User: The target is a PepSY domain-containing protein from Alphaproteobacteria: MTGSTYATGKPLPPRDQWVPRVFHRLSDAGAPMFYVIDLPADDDVSVHAELNPGTLKIEDALTGEVLWSLQ
The starting antibody Fv is: VH: QVQLVQSGAEVKKPGSSVKVSCKASGYTFTDASYSWVRQAPGQGLEYLGIIFPLLGLTNYNEKFKGRVTITADKSTSTAYMELSSLRSEDTAVYYCARSDSRSRGGNYDLDVWGQGTMVTVSS VL: DVVMTQSPLSLPVTLGQPASISCRSSQSLLLFYGDTNLYWFQQRPGQSPRRLIYKVSNRDSGVPDRFSGSGSGTDFTLKISRVEAEDVGVYYCMQSSQLPITFGQGTKLEIK

This is the structural model for those sequences.
Amino acid sequence: MTGSTYATGKPLPPRDQWVPRVFHRLSDAGAPMFYVIDLPADDDVSVHAELNPGTLKIEDALTGEVLWSLQ
Amino acid sequence: QVQLVQSGAEVKKPGSSVKVSCKASGYTFTDASYSWVRQAPGQGLEYLGIIFPLLGLTNYNEKFKGRVTITADKSTSTAYMELSSLRSEDTAVYYCARSDSRSRGGNYDLDVWGQGTMVTVSS
Amino acid sequence: DVVMTQSPLSLPVTLGQPASISCRSSQSLLLFYGDTNLYWFQQRPGQSPRRLIYKVSNRDSGVPDRFSGSGSGTDFTLKISRVEAEDVGVYYCMQSSQLPITFGQGTKLEIK
């Protein structure tokens, strides 16, 4: 673990407050795919979508609730 | 203790299918994901795919497109991997491995491994 | 797919001497907030792989402190400060920053 702060200098939450988020996208071949990233629970997922161009949808991995979708 | 126990060795003919089981114990089954990795004799490790049983999400290595099916049975805390249209080059030890979705270490970290299941494909 | 390249592939070492294994990824493994999903596994003869190091540099419980991991981005290293007889086996790096999960070719460590 190297970084413990956001770029603003604000401390990152403890790791037990990070939750898995499911990112859906298309592969280079156009097939549906997903990946899962642990992120602080209170992060704004729209920022994460912006930082990962090609993201179609982000879900809460624990409930399946759609937190963000491309429109 | 956290443990993954796999089904026993299999000898198969080319063209048939094999289904390997991986029973989890010592923790809540749906708090983890389950990956399948194989190792041909004298060779390295090769990822087949993963399942997240809570949501039923799967990802497969495209190299095995159409031949690998990974499932989970929450009621028995067991993950399964089925490989169809077997060829002699599918002869390998097949491992299941866990990644804890709710704790430090992340979702793809393969922290606990099963004992392996030898699958031999011969005519 | 992210290609993981290990060197050397064969590593004969005299007991008590240091050993170093390099792993290079074809793409950066860096994730948000400095996370890097780079892992090291040990496979002793006849056994299942055992995770040694998670997220570049974190030793798993029960792993001797003579094992250390380092690196960032695309270049990573596993070091053993003093090789012991029980360290014989094959060492794999693995990335899971992107799917599919990919492994290095393995480095076979032997006592000469």
Where do they meet?

Advisor: Mainly along the target's strands. I mark antibody residues HC or LC for heavy or light chain, leave target residues unprefixed, and number each chain sequentially. CDR-H2 covers hydrophobic V22, F34, V36 and L62, while CDR-H3 hydrogen-bonds to D38 and the V36 backbone. CDR-L1 reaches R15, W18, I37 and L39. All structures and binding outcomes here come from computation rather than experiment.

User: What does LC Y33M do in CDR-L1?

Advisor: It is predicted to weaken binding. The tyrosine lies against Y6, L12, W18, L39, P40 and H48 and hydrogen-bonds to D43. Methionine lacks its ring and hydroxyl, but the mutant cannot be placed reliably, so its contacts are unknown.

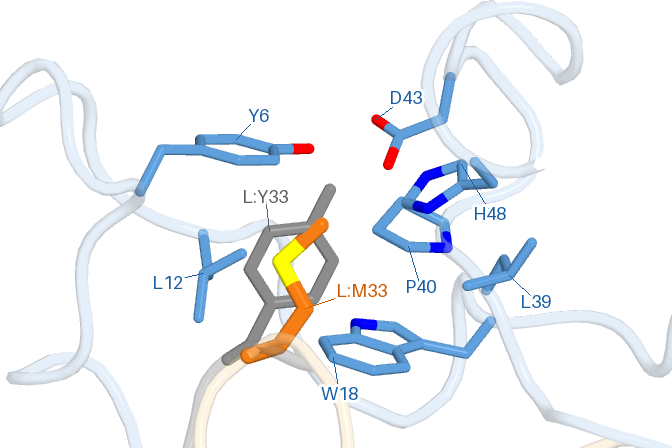
LC Y33M, with the old side chain gray, the new one orange, and target residues including W18, D43 and H48 blue. The close-ups each come from a single predicted structure, whose polar contacts are dashed; a bond that most other predictions lack is treated as absent in the text.

User: And HC F52L with HC L54M, in CDR-H2?

Advisor: Predicted affinity increases, and this mutant becomes the current lead. HC L52 keeps the phenylalanine's contact with F34 but gives up V36, while HC M54 still meets L62. Nearby, HC L57 moves from V22 to H24, HC L55 gains V22, and HC S101 reaches P20. The loop may settle better, though neither substitution can be credited alone.

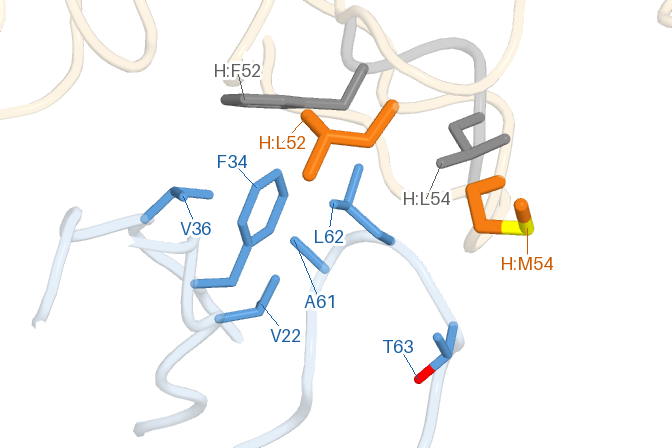
HC F52L and HC L54M with target F34, V36 and L62.

User: How does HC N107R fare in CDR-H3?

Advisor: It is inferior by the score. Arginine retains the V36 contact and a backbone hydrogen bond to D38, and adds P20, but the asparagine's side-chain bond to D38 disappears. A short, well-placed amide seems more useful here than an opposite charge.

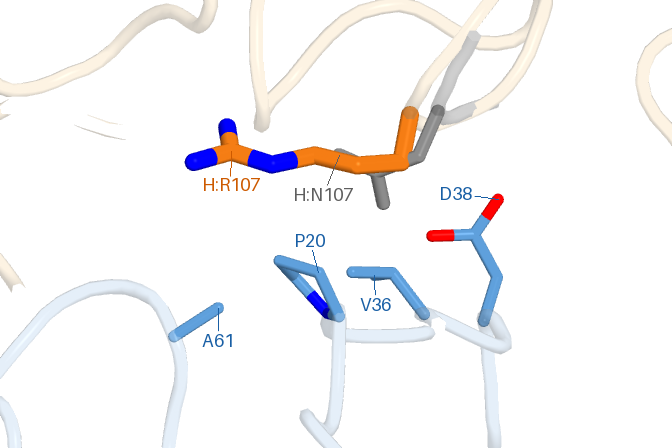
HC N107R with target P20, V36 and D38.

User: What about HC L55Y?

Advisor: It is expected to hurt. Leucine rests against V22, whereas the mutant has no dependable placement. The larger ring may fit that surface poorly.

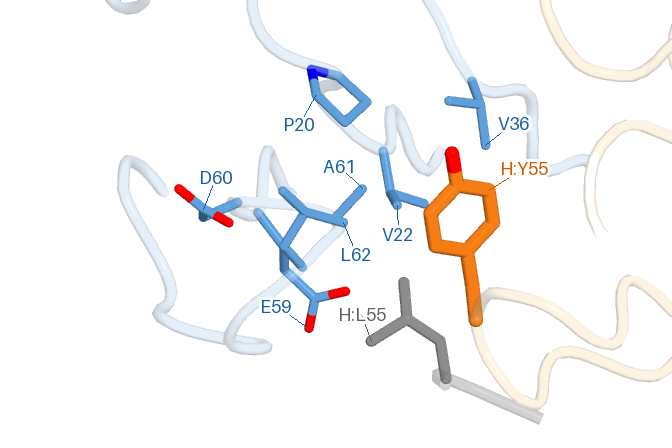
HC L55Y with target V22, E59 and A61.

User: Suppose HC L52V comes with LC L99I, in CDR-L3?

Advisor: Predicted affinity decreases. In the current lead, HC L52 contacts F34 and LC L99 grazes it. Side chains that branch nearer the backbone might fit less well, but the mutant's arrangement is uncertain and the effects cannot be separated.

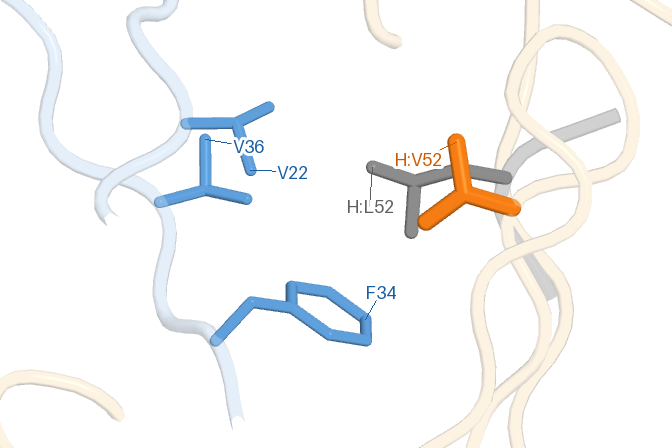
HC L52V with target V22, F34 and V36.

User: What happens with HC L55N plus HC N59W?

Advisor: The pair is predicted to weaken binding greatly. It makes the leucine beside V22 polar and puts a bulky ring where asparagine meets F34. Either could disturb CDR-H2, and no trustworthy structure shows which.

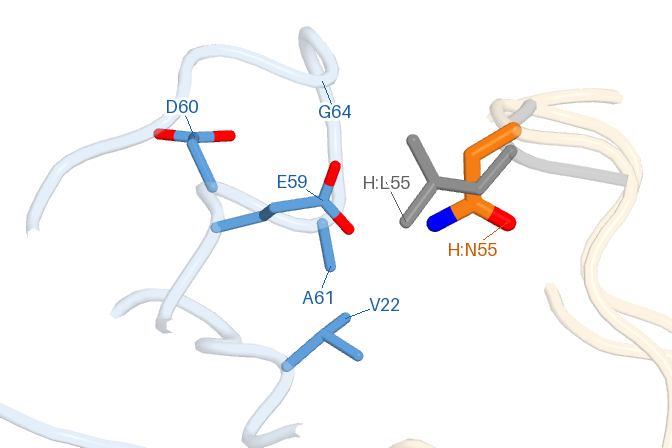
HC L55N laid onto the earlier design's pose, with target V22, E59 and A61.

User: And HC L57V together with LC Y33I?

Advisor: This mutant scores as inferior to the current lead. It shortens the leucine touching H24 and F34 and removes the tyrosine's ring and bond to D43. Its position on the target is unresolved, leaving the cause open.

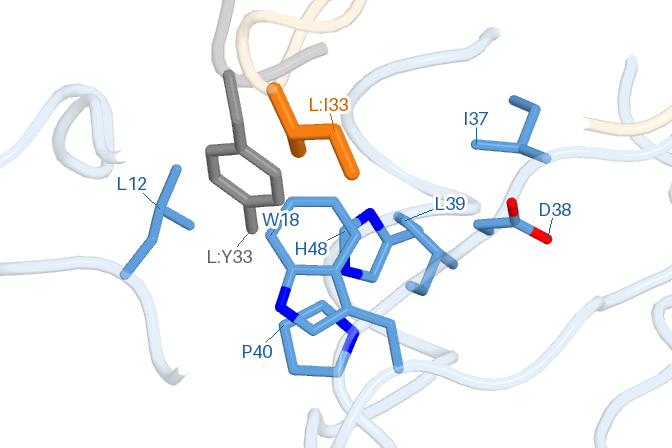
LC Y33I with target W18, I37 and L39.

User: What do LC Y33D and LC D35Q do together?

Advisor: Predicted affinity is about unchanged, so the current lead stays. The tyrosine's contacts and the salt bridge from LC D35 to R15 vanish, and neither new residue engages the target consistently. The antibody sits differently, however, so this says little about those positions in the previous arrangement.

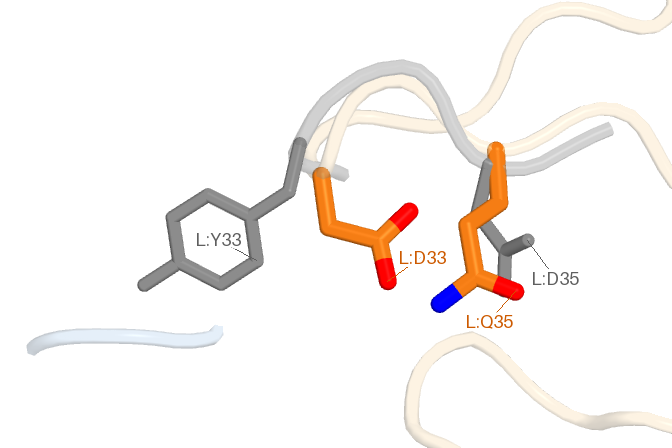
LC Y33D and LC D35Q, with the old binder laid onto the new pose and no target residue close enough to draw.

User: How about LC Y33N?

Advisor: Predicted affinity increases greatly, and the substitution joins the current lead. Asparagine gives up most of the tyrosine's contacts, including D43, but keeps W18, gains I37 and hydrogen-bonds to the D38 backbone. Elsewhere HC L55 gains E59 and A61, while HC S101 loosens from P20, LC F32 leaves H48, and HC N107 loses its backbone bond to D38. A compact amide bonded to the strand apparently outweighs broad aromatic contact.

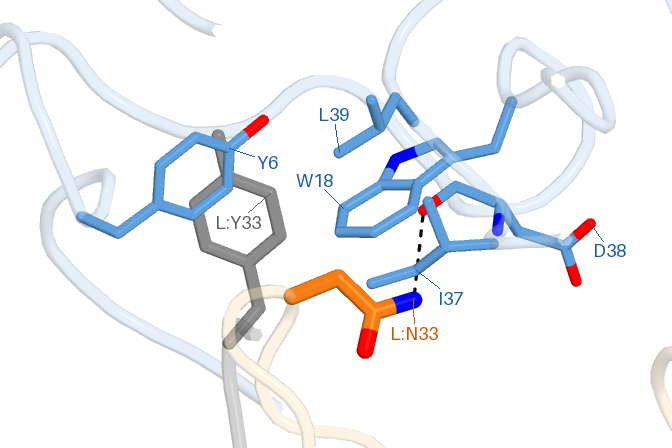
LC Y33N, with the old binder laid onto the new pose, beside target W18, I37 and D38.

User: What comes of LC F32H with LC G34V?

Advisor: They are expected to hurt badly. LC F32 nestles among F23, Y35, I37, L39 and N52, while LC G34 has no lasting contact. Histidine is more polar and valine restricts the backbone, so either might disrupt the loop, but the modelled complex is too uncertain to tell.

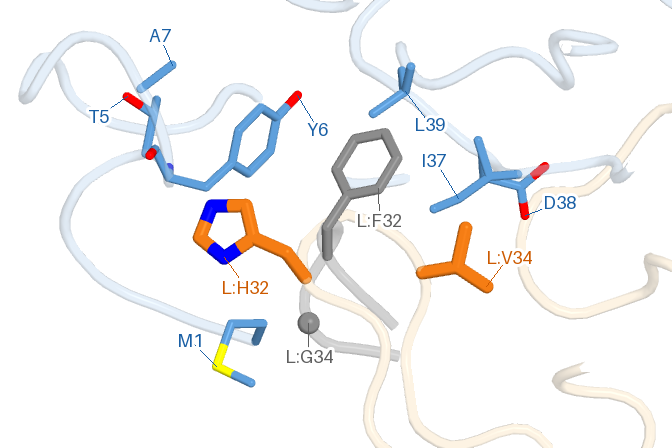
LC F32H and LC G34V laid onto the earlier design's pose, with target Y6, I37 and L39.

User: And LC D35T?

Advisor: It is predicted to weaken binding. Aspartate forms a salt bridge with R15, whereas threonine only brushes R15 and W18. That charge pair seems worth the cost of sitting near the similarly charged D38.

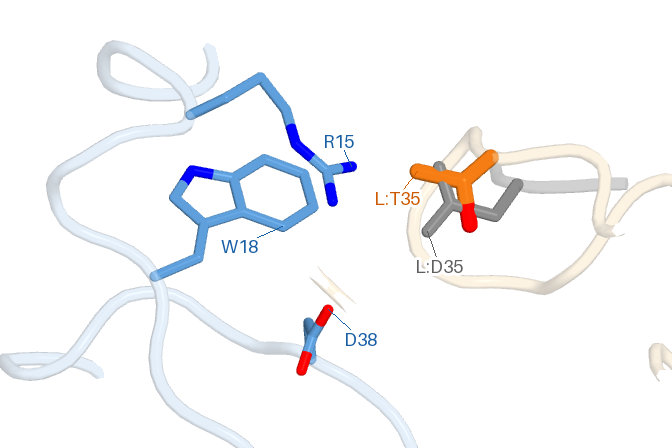
LC D35T with target R15, W18 and D38.

User: What about LC D35N?

Advisor: Predicted affinity decreases sharply. A hydrogen bond to R15 replaces the salt bridge, again suggesting that charge matters in this arrangement. LC F32 regains H48, and positive LC K55 is no longer close to R15, yet neither compensates. The contacts do not explain why asparagine costs more than threonine.

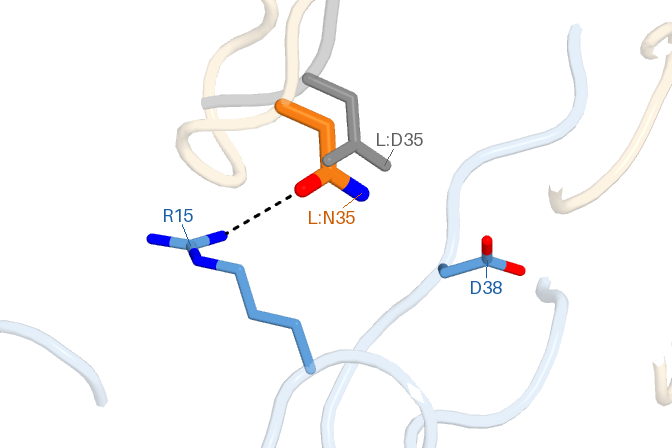
LC D35N with target R15 and D38.

User: How does HC L55K with HC T58Y compare?

Advisor: It is far inferior by the score. Lysine forms a salt bridge with E59 and a hydrogen bond to the G64 backbone, but loses the leucine's contacts with V22 and A61. HC position 58 only skims F34 either way. HC N59 also loses F34, and HC R102 loses L62. The new polar bonds probably cannot repay the lost packing, though either substitution may contribute.

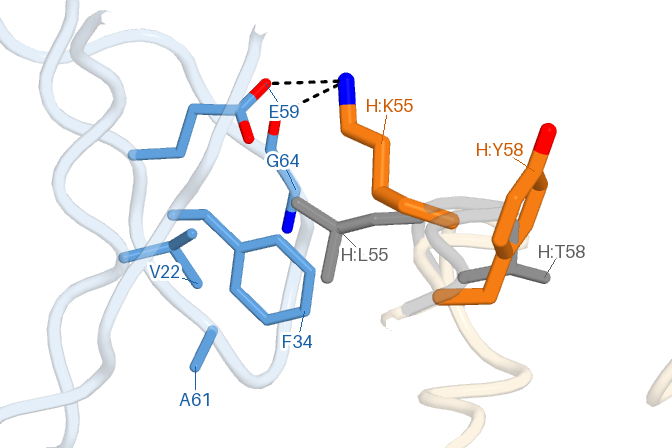
HC L55K and HC T58Y with target V22, F34, E59 and G64.

User: And HC N59W by itself?

Advisor: It is predicted to weaken binding severely. Asparagine fits against F34, while tryptophan yields no credible placement, perhaps through crowding. This could account for the earlier pairing with HC L55N, without showing that HC L55N is harmless.

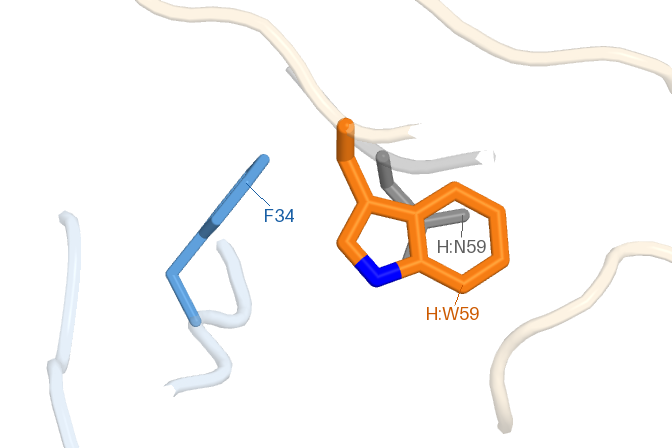
HC N59W laid onto the earlier design's pose, with target F34.

User: What does LC N33F do?

Advisor: It brings a large decrease in predicted affinity. Phenylalanine keeps W18 and reaches Y6, L12, L39, P40 and H48, much like tyrosine, but forfeits I37 and the D38 backbone bond. HC M54 also loses T63, and HC L55 loses G64. This supports the idea that the amide's placement matters more than coverage.

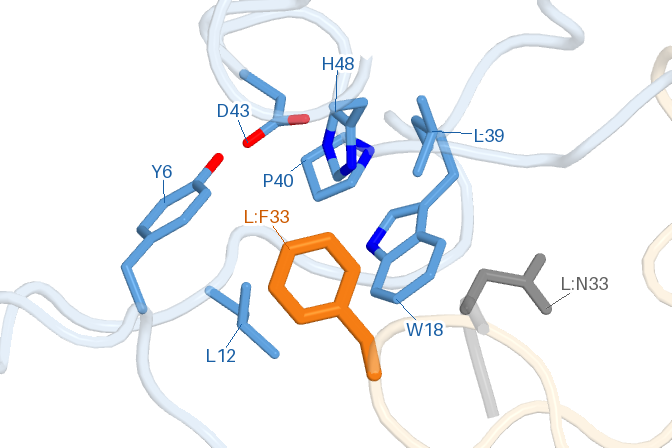
LC N33F with target Y6, W18, L39 and H48.

User: What about HC S101L, in CDR-H3?

Advisor: It is expected to help and is carried into the current lead. Serine only grazes P20 and L62, whereas leucine sits firmly against L62, and HC Y108 regains its hydrogen bond to the V36 backbone. The added hydrophobic contact plausibly steadies the loop along the strand.

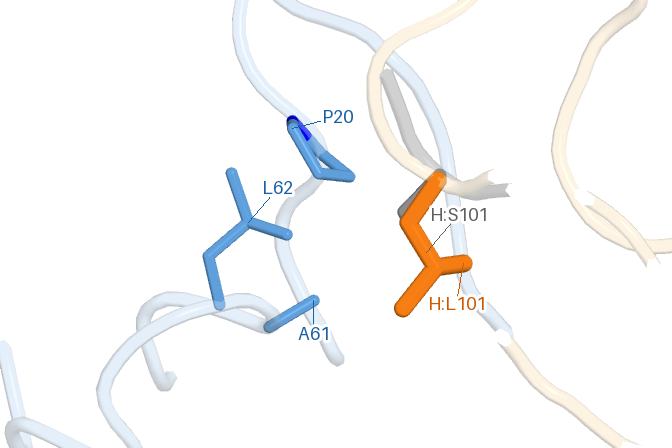
HC S101L with target P20, A61 and L62.

User: And LC F32I?

Advisor: Predicted affinity decreases. Isoleucine holds I37 but loses F23, Y35, L39 and N52, and HC L55 slips from A61. Hydrophobicity alone seems insufficient without the ring's reach.

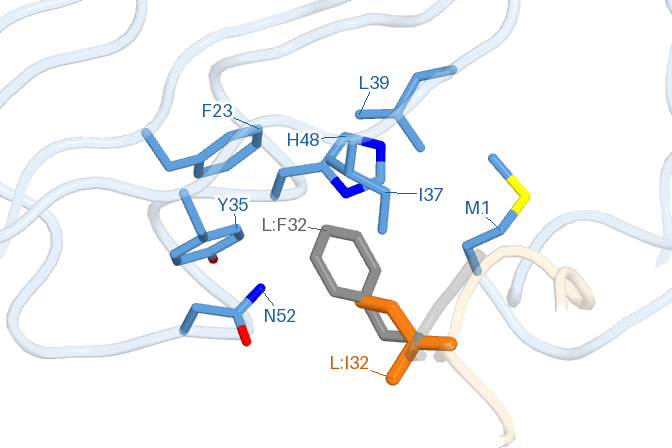
LC F32I with target F23, Y35, I37, L39 and N52.

User: Which design ranks best overall?

Advisor: The mutant carrying HC F52L, HC L54M, HC S101L and LC Y33N. It is far superior to the start by the score, and its interface is confidently modelled.
Its sequence is: VH: QVQLVQSGAEVKKPGSSVKVSCKASGYTFTDASYSWVRQAPGQGLEYLGIILPMLGLTNYNEKFKGRVTITADKSTSTAYMELSSLRSEDTAVYYCARSDLRSRGGNYDLDVWGQGTMVTVSS VL: DVVMTQSPLSLPVTLGQPASISCRSSQSLLLFNGDTNLYWFQQRPGQSPRRLIYKVSNRDSGVPDRFSGSGSGTDFTLKISRVEAEDVGVYYCMQSSQLPITFGQGTKLEIK

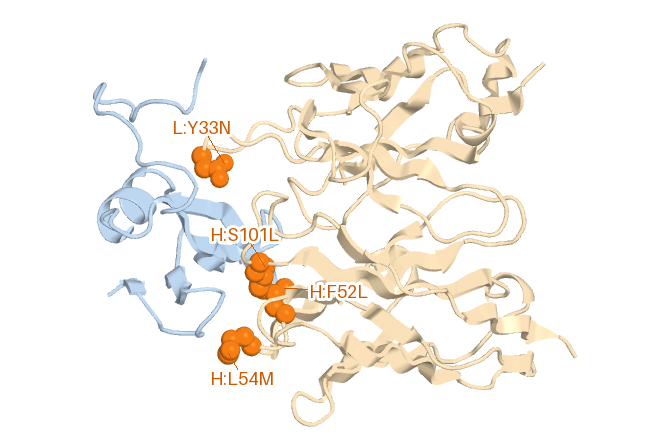
The final complex, with the target pale blue, the binder pale orange, and side chains differing from the start as orange spheres.

User: What does this target want from a binder?

Advisor: The predictions favor hydrophobic side chains of moderate size over V22, F34, A61 and L62: leucines at HC 52, 55, 57 and 101 and methionine at HC 54, although HC 52, 54 and 57 are only changed in pairs. Along the strand, they favor hydrogen bonds from small amides at LC 33 and HC 107 to D38, alongside the bond from HC Y108 to the V36 backbone. They also favor phenylalanine at LC 32, spanning F23, Y35, I37 and L39, and aspartate at LC 35, facing R15.

In this arrangement, they disfavor bulky rings at HC 55, HC 59 and LC 33, arginine at HC 107, and a neutral residue at LC 35. Extra contacts are not expected to help when they displace a well-placed hydrogen bond or close hydrophobic packing.